The site on this DUF6968 domain-containing protein from Streptomyces tubercidicus asks an antibody to satisfy several kinds of chemistry at once. Exposed aromatic and methionine side chains need covering, while an acidic, glycine-rich loop and a helical face bearing both charges need polar partners to replace the water they lose.

The target sequence: MAMVYELGEVMAERELEAVTRDGGRTPVVVKLGTPHPDPLGTGEDWCCPHQILGLGDENVLAAFGVDSLQAFLMATRSLKAHLAERSAAASVTLTWLGQPHLGRLNIYPEPE

The starting Fv: VH: EVQLVESGGGLVQPGGSLRLSCAASGLTLIDYFMRWVRQAPGKGLEWVSLIYSEDIIYYADSVKGRFIISRHNSKNILYLQMNSLRAEDTAVYFCARSRNNLGLDVWGQGTAVTVSA VL: DIQLTQSPSFLSASVGDRVTITCRASQGINKGLAWYQQKPGRAPKLLIYAASILESGVPSRFSGSGSGTVFTLTISSLQPEDFATYYCQQLRIRSGTFGQGTKLEIK

Every structure and outcome here was computed by a predictive model, and none was confirmed by experiment. Numbering is sequential along each chain. Binder residues carry the prefix VH or VL, and residues without one belong to the target.

At the start, VH CDR-H1 lay along the helix running from R77 to E85, and VH F33 and VH Y52 met F64 on a strand. CDR-H3 reached toward the target's N-terminus and, with CDR-L3, toward the loop from D38 to D45.

## Round 1: VH R99→K

With VH R99→K, predicted binding was about the same. The CDR-H3 arginine had rested against M3 and F64, whereas lysine only grazed F64, and VH N100 lost its hydrogen bond to Y5. Those contacts apparently contributed little. The starting design was kept.

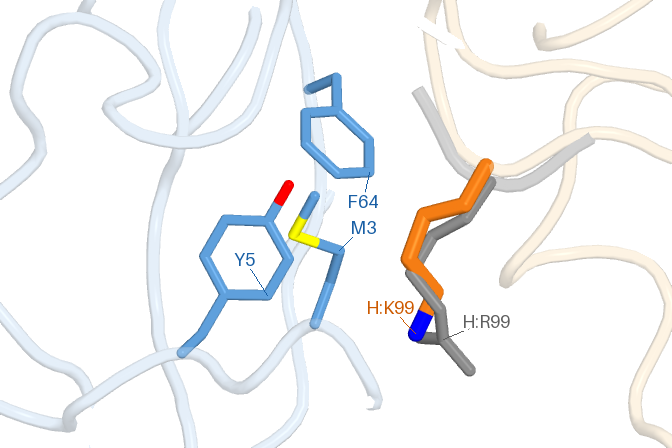
VH R99→K near target M3, Y5 and F64, with the old side chain in gray, the new one in orange and target residues in blue. Only one of the repeated predictions is pictured each time, with dashes for its possible hydrogen bonds; the text counts only contacts that most of the models share.

## Round 2: VL G32→S

VL G32→S was predicted to bind worse. This CDR-L1 glycine had just brushed T42, and the serine variant could not be placed reliably on the target. Glycine may allow a close approach or backbone shape that a side chain hinders. The substitution was dropped.

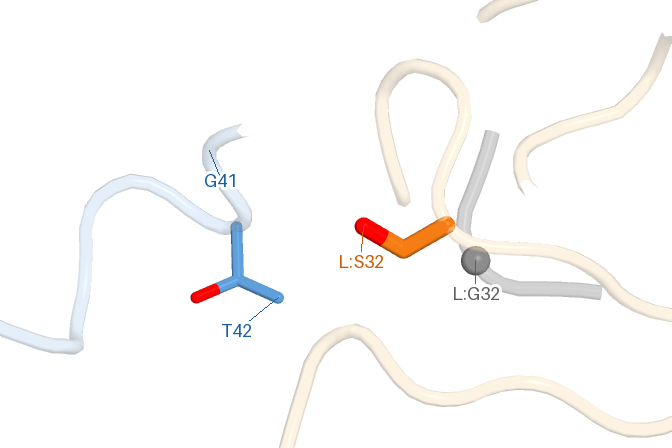
VL G32→S beside target G41 and T42.

## Round 3: VH Y52→I

Substituting VH Y52→I in CDR-H2 made predicted binding worse. Tyrosine had lain against F64 and M74 while hydrogen bonding to the F64 backbone, and with isoleucine the model settled on no convincing arrangement. Isoleucine is hydrophobic but lacks both the flat ring and the hydroxyl, so either loss could have mattered. Tyrosine stayed.

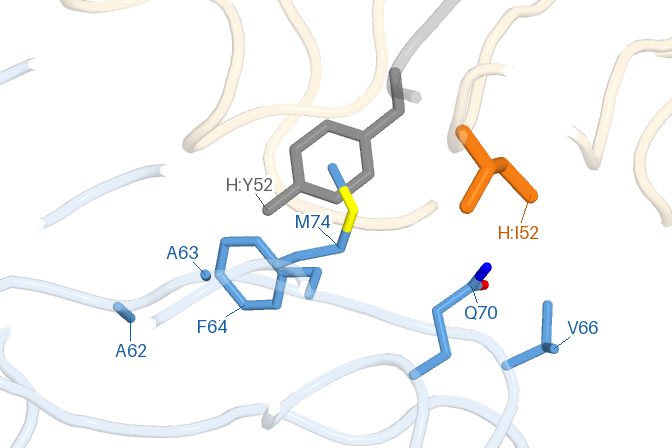
VH Y52→I among target A63, F64, V66, Q70 and M74.

## Round 4: VL L54→S

VL L54→S left predicted binding essentially unchanged. Neither residue at this CDR-L2 position held a lasting contact with the target, which probably explains the indifference. The starting design remained the best design so far.

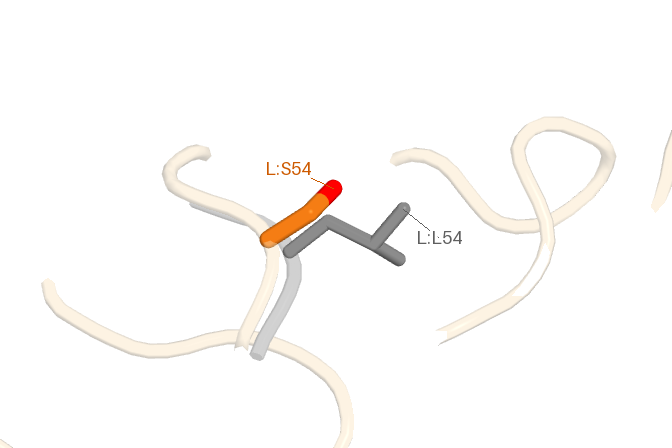
VL L54→S, with no target residue near enough to be drawn.

## Round 5: VH R99→E

The charge reversal VH R99→E was predicted to bind better. Glutamate gave up arginine's contacts with M3 and F64 and lay against M1, and the binder shifted on the target. The backbones of VH I30 and VH Y52 gained hydrogen bonds to R77, and VH S53 gained one to Y108. Meanwhile VH T28 left H82, VH I30 left S78, and the bond from VH N100 to Y5 disappeared.

Since lysine had made no difference, removing positive charge or adding negative charge may have favored the new seating. Glutamate formed no salt bridge itself, so the benefit was plausibly indirect. This became the best design so far.

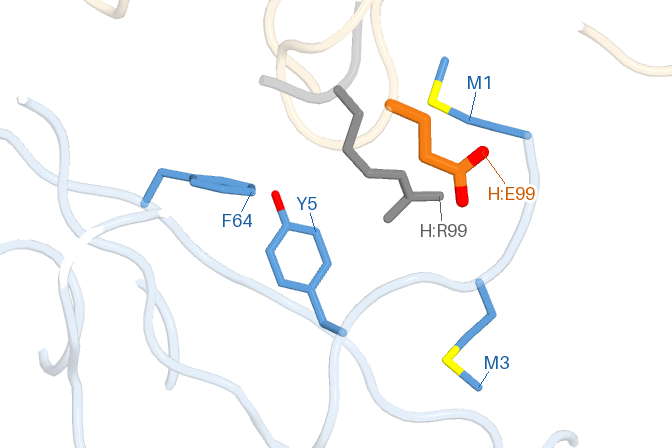
VH R99→E near target M1, M3, Y5 and F64.

## Round 6: VL N30→R

With VL N30→R, the design was predicted to bind far worse. The CDR-L1 asparagine had hydrogen bonded to the G41 backbone and touched T42, and the arginine variant had no dependable placement. A long side chain may have been hard to accommodate as the loops then sat, although no contacts were available to show it. Asparagine was retained.

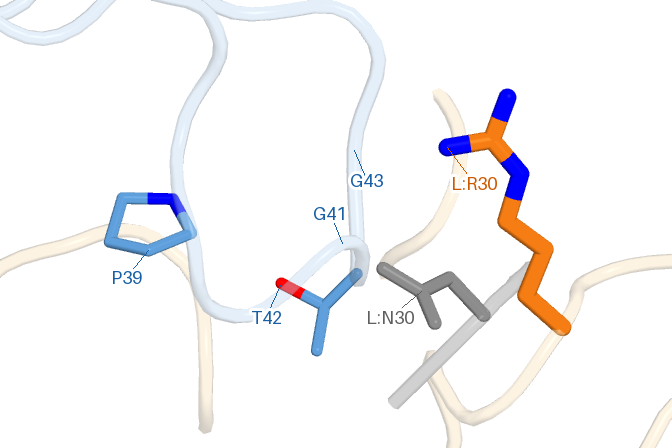
VL N30→R beside target P39, G41, T42 and G43.

## Round 7: VL I93→N

Predicted binding became far worse after VL I93→N. This CDR-L3 isoleucine had nestled against D45, F64, G65 and V66, with its backbone hydrogen bonded to D45. The asparagine variant's position was uncertain. Asparagine could in principle keep the backbone bond, so the likelier cost was putting a polar amide against a largely nonpolar patch. It was discarded.

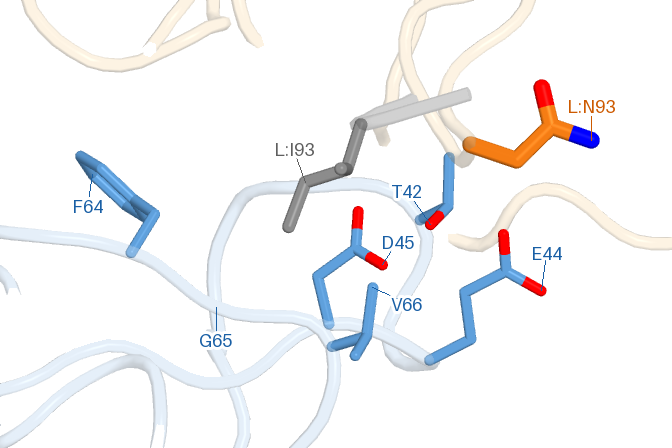
VL I93→N, with the variant overlaid on the earlier pose near target D45, F64, G65 and V66.

## Round 8: VH D31→L

VH D31→L was predicted to bind better. By this stage the CDR-H1 aspartate only leaned on H82, having lost its original hydrogen bond there. Leucine spread across S78, A81 and H82, and elsewhere VL R92 gained contact with E44. Serine and alanine leave a shallow surface on a helix, and leucine could probably cover it without the cost of dehydrating a carboxylate. It joined VH E99 in the best design so far.

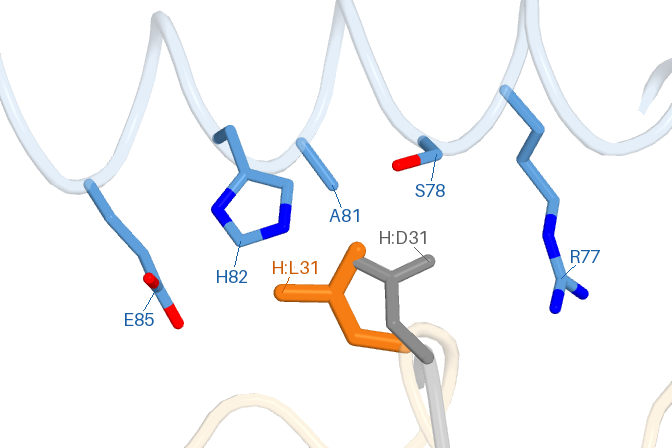
VH D31→L against target R77, S78, A81, H82 and E85.

## Round 9: VH N100→G/VL R94→K

The pair VH N100→G/VL R94→K improved predicted binding. Both new residues made less contact than the old ones. The CDR-H3 asparagine had touched Y5 and F64, while glycine merely skimmed F64. The CDR-L3 arginine had by then been forming a salt bridge with E44, which lysine hardly reached.

The gains were next door, where VH N101 formed hydrogen bonds to D38 and D45, and VH L102 left L40 and met V4. VL N30 also lost contact with T42, and VL K31 lost a backbone bond to G41. Glycine may have let CDR-H3 present VH N101 to the aspartates, but neither substitution was tested alone, so neither can take the credit. Both were carried forward.

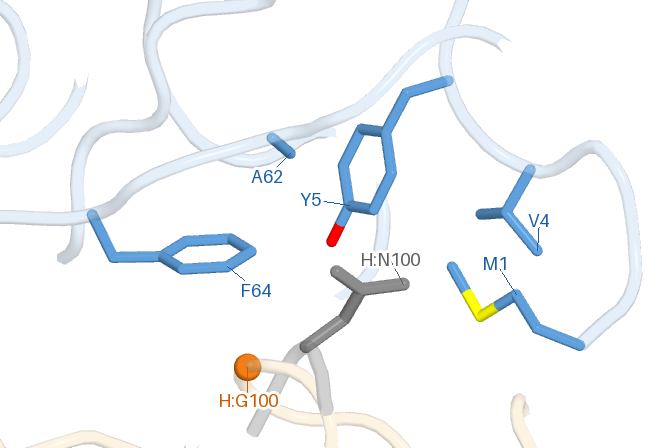
VH N100→G near target M1, V4, Y5, A62 and F64.

## Round 10: VL N30→R

On this new background, VL N30→R was predicted to bind about as well as the best design so far. Asparagine had been bonding to the backbones of P39 and G41, whereas arginine bonded to the D38 backbone and lay against G41. VL I29 gained contact and a backbone bond with G41, while VL K31 and VL G32 lost their backbone bonds to L40.

The exchange looked roughly even. The contrast with round 6 suggests that tolerance here depended on how the surrounding loops sat. The substitution was not kept.

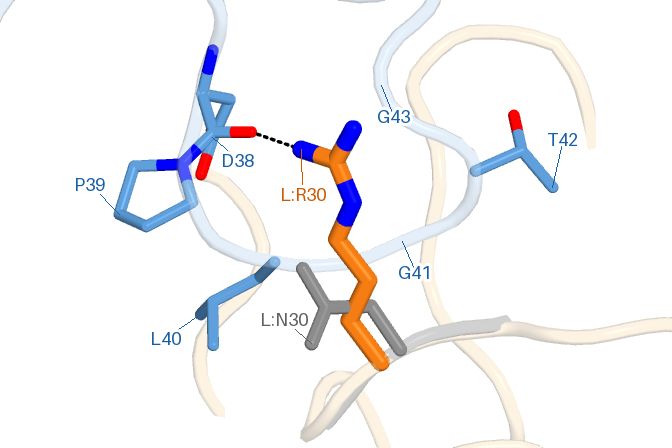
VL N30→R along the target loop from D38 to G43.

## Round 11: VH F33→D/VL G32→E

Together, VH F33→D/VL G32→E were predicted to bind far worse. The CDR-H1 phenylalanine had contacted F64, and the glycine had made a backbone-to-backbone hydrogen bond with L40. The variant yielded no trustworthy complex. Losing the ring, crowding the glycine site and adding carboxylates near an acidic loop could each have hurt, but their effects could not be separated. Neither substitution was retained.

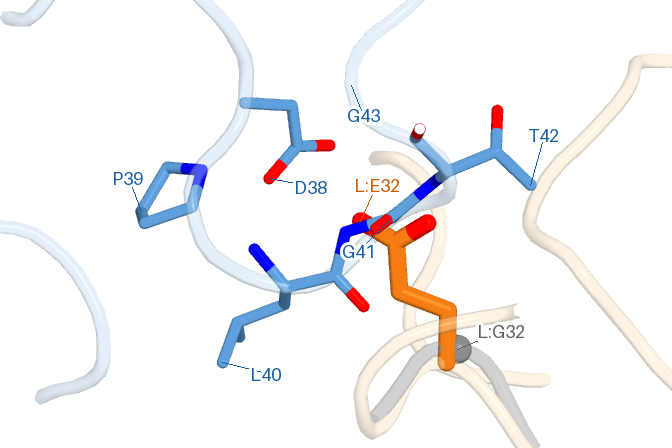
VL G32→E, with the variant overlaid on the earlier pose beside target D38 to G43.

## Round 12: VH L31→K

For VH L31→K, the prediction was far worse binding. Leucine had covered S78, A81 and H82, and the lysine variant could not be positioned with confidence. Nearby E85 might have offered a salt bridge, but leucine had now outperformed residues of both charges, suggesting that this patch preferred nonpolar cover. Leucine stayed.

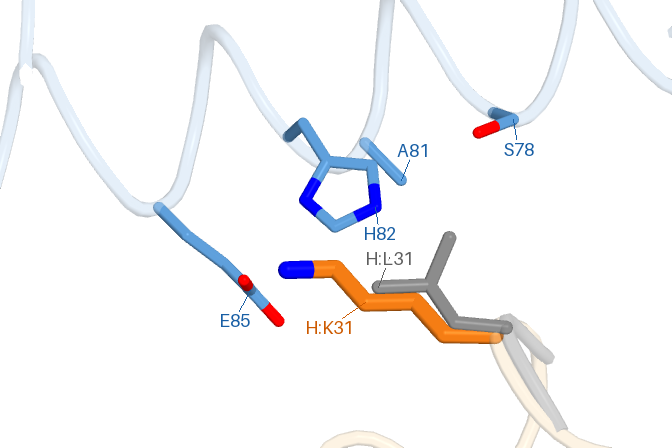
VH L31→K, with the variant overlaid on the earlier pose at target S78, A81, H82 and E85.

## Round 13: VH Y52→E/VH L102→I

VH Y52→E/VH L102→I was predicted to bind far worse. Tyrosine's contacts with F64, M74 and R77 gave way to a glutamate close to the like-charged D45. In CDR-H3, isoleucine kept leucine's contact with M1 but exchanged V4 for Y5 and L40. VH S53 lost Y108, and VH N101 lost its bond to D38.

New contacts appeared, from VH I56 to V66, VL R92 to the G41 backbone and VL K94 to D45, the last a salt bridge. Given round 3, tyrosine's loss is the stronger suspect, perhaps compounded by repulsion, though the isoleucine was not tested separately. Both were dropped.

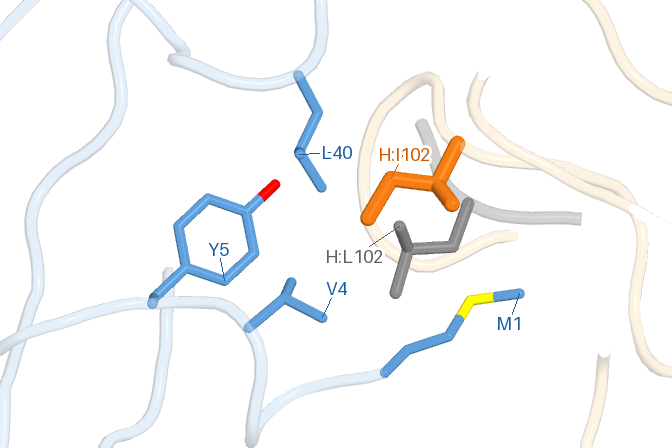
VH L102→I among target M1, V4, Y5 and L40.

## Round 14: VH F33→R

Predicted binding was far worse with VH F33→R. Arginine formed a salt bridge with D45 in place of phenylalanine's contact with F64. VH L102 also lost V4, and VL K31 and VL G32 lost their backbone bonds to L40. The ion pair apparently could not repay the loss of aromatic contact and the loosened hold on the loop, so phenylalanine remained.

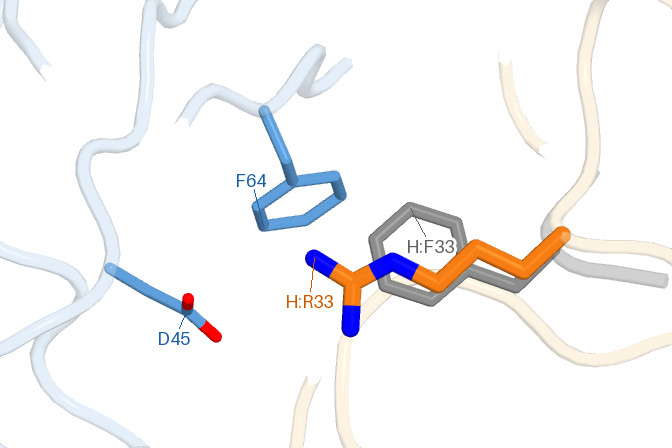
VH F33→R with target D45 and F64.

## Round 15: VH D55→L

VH D55→L made little difference to predicted binding. The CDR-H2 aspartate had hydrogen bonded to Y108, while leucine sat only at the fringe of Q70 and Y108. That bond therefore seemed dispensable, perhaps because water could replace it. The best design so far stood.

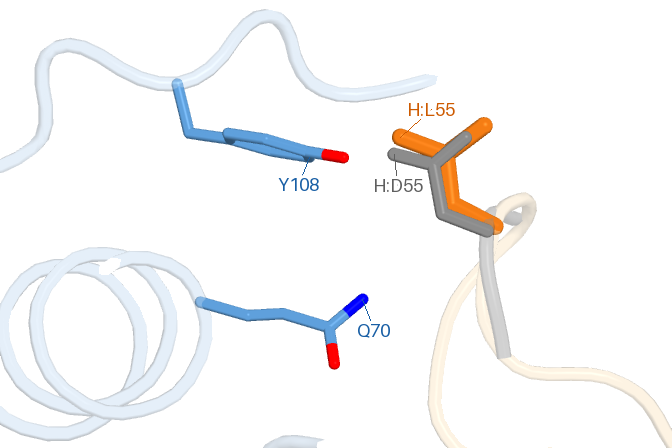
VH D55→L near target Q70 and Y108.

## Round 16: VH D55→G

The VH D55→G variant was predicted to bind far worse. Glycine lost the bond to Y108 and scarcely touched V66, and the binder moved. VH S53 and the VH E54 backbone bonded to Q70 and VH I56 met G65, but VH S53 left Y108 and VH E54 left P111. Because leucine had been tolerated, the missing aspartate bond alone was an unlikely cause. More plausibly, glycine altered the shape or flexibility of CDR-H2. It was not adopted.

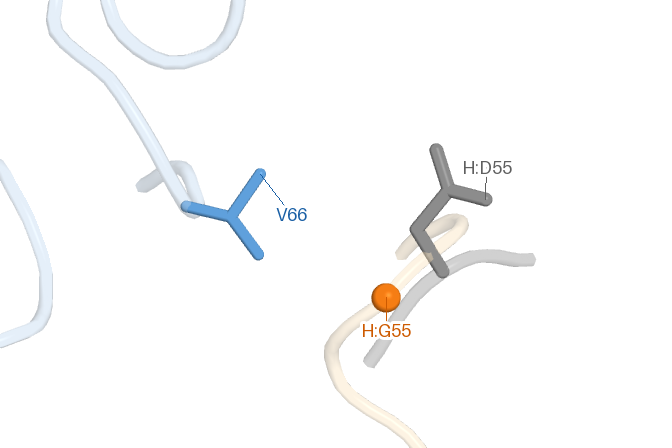
VH D55→G near target V66, with the old binder overlaid on the new pose.

## Round 17: VH E54→Y

After VH E54→Y, the design was predicted to bind far worse. Tyrosine kept glutamate's contact with P111 and added one with R77, but VH S53 and VH D55 both lost their hold on Y108. The bulky ring may have displaced its CDR-H2 neighbors, and removing a negative charge near R77 may also have cost something. Glutamate was kept.

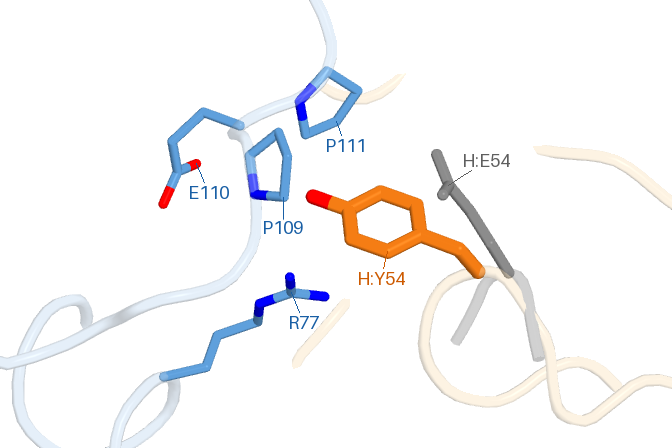
VH E54→Y near target R77, P109, E110 and P111.

## The final design and what the target wants

The best design overall came from round 9 and carried VH D31→L/VH R99→E/VH N100→G/VL R94→K. It was predicted to bind far better than the starting Fv, with a confidently modelled interface.

Its sequence: VH: EVQLVESGGGLVQPGGSLRLSCAASGLTLILYFMRWVRQAPGKGLEWVSLIYSEDIIYYADSVKGRFIISRHNSKNILYLQMNSLRAEDTAVYFCARSEGNLGLDVWGQGTAVTVSA VL: DIQLTQSPSFLSASVGDRVTITCRASQGINKGLAWYQQKPGRAPKLLIYAASILESGVPSRFSGSGSGTVFTLTISSLQPEDFATYYCQQLRIKSGTFGQGTKLEIK

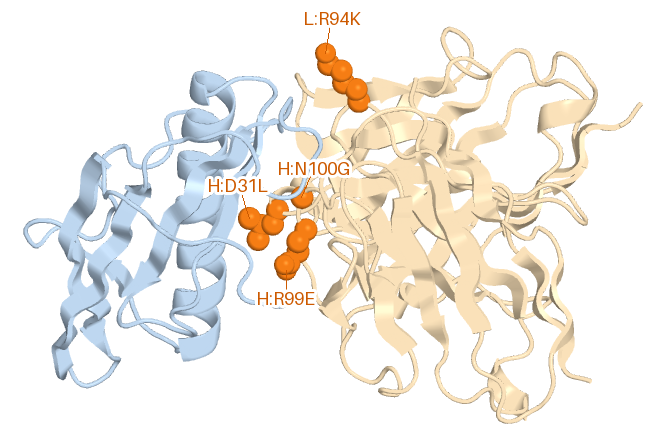
The final complex, with the target in pale blue, the binder in pale orange and side chains that differ from the start as orange spheres.

The predictions favor a hydrophobic center, with aromatic VH F33 and VH Y52 against F64, the tyrosine also reaching M74, and nonpolar VL I93 over G65 and V66. On the helix they favor leucine at VH 31, covering S78, A81 and H82. In CDR-H3 they prefer glutamate to a basic residue at VH 99, and support VH G100 and VL K94 only as a pair.

Around that center, the favored design used neutral hydrogen bonding: VH N101 to D38 and D45, VH S53 to Y108, and the CDR-L1 backbone to L40, with glycine preferred at VL 32. Arginine at VL 30 was tolerable in only one background, while VH 55 accepted either aspartate or leucine.

The predictions argue against polar or charged replacements in the hydrophobic center, even ones that gain a salt bridge, and against charge at VH 31. They also disfavor glycine at VH 55 and tyrosine at VH 54, both of which drew VH S53 away from Y108.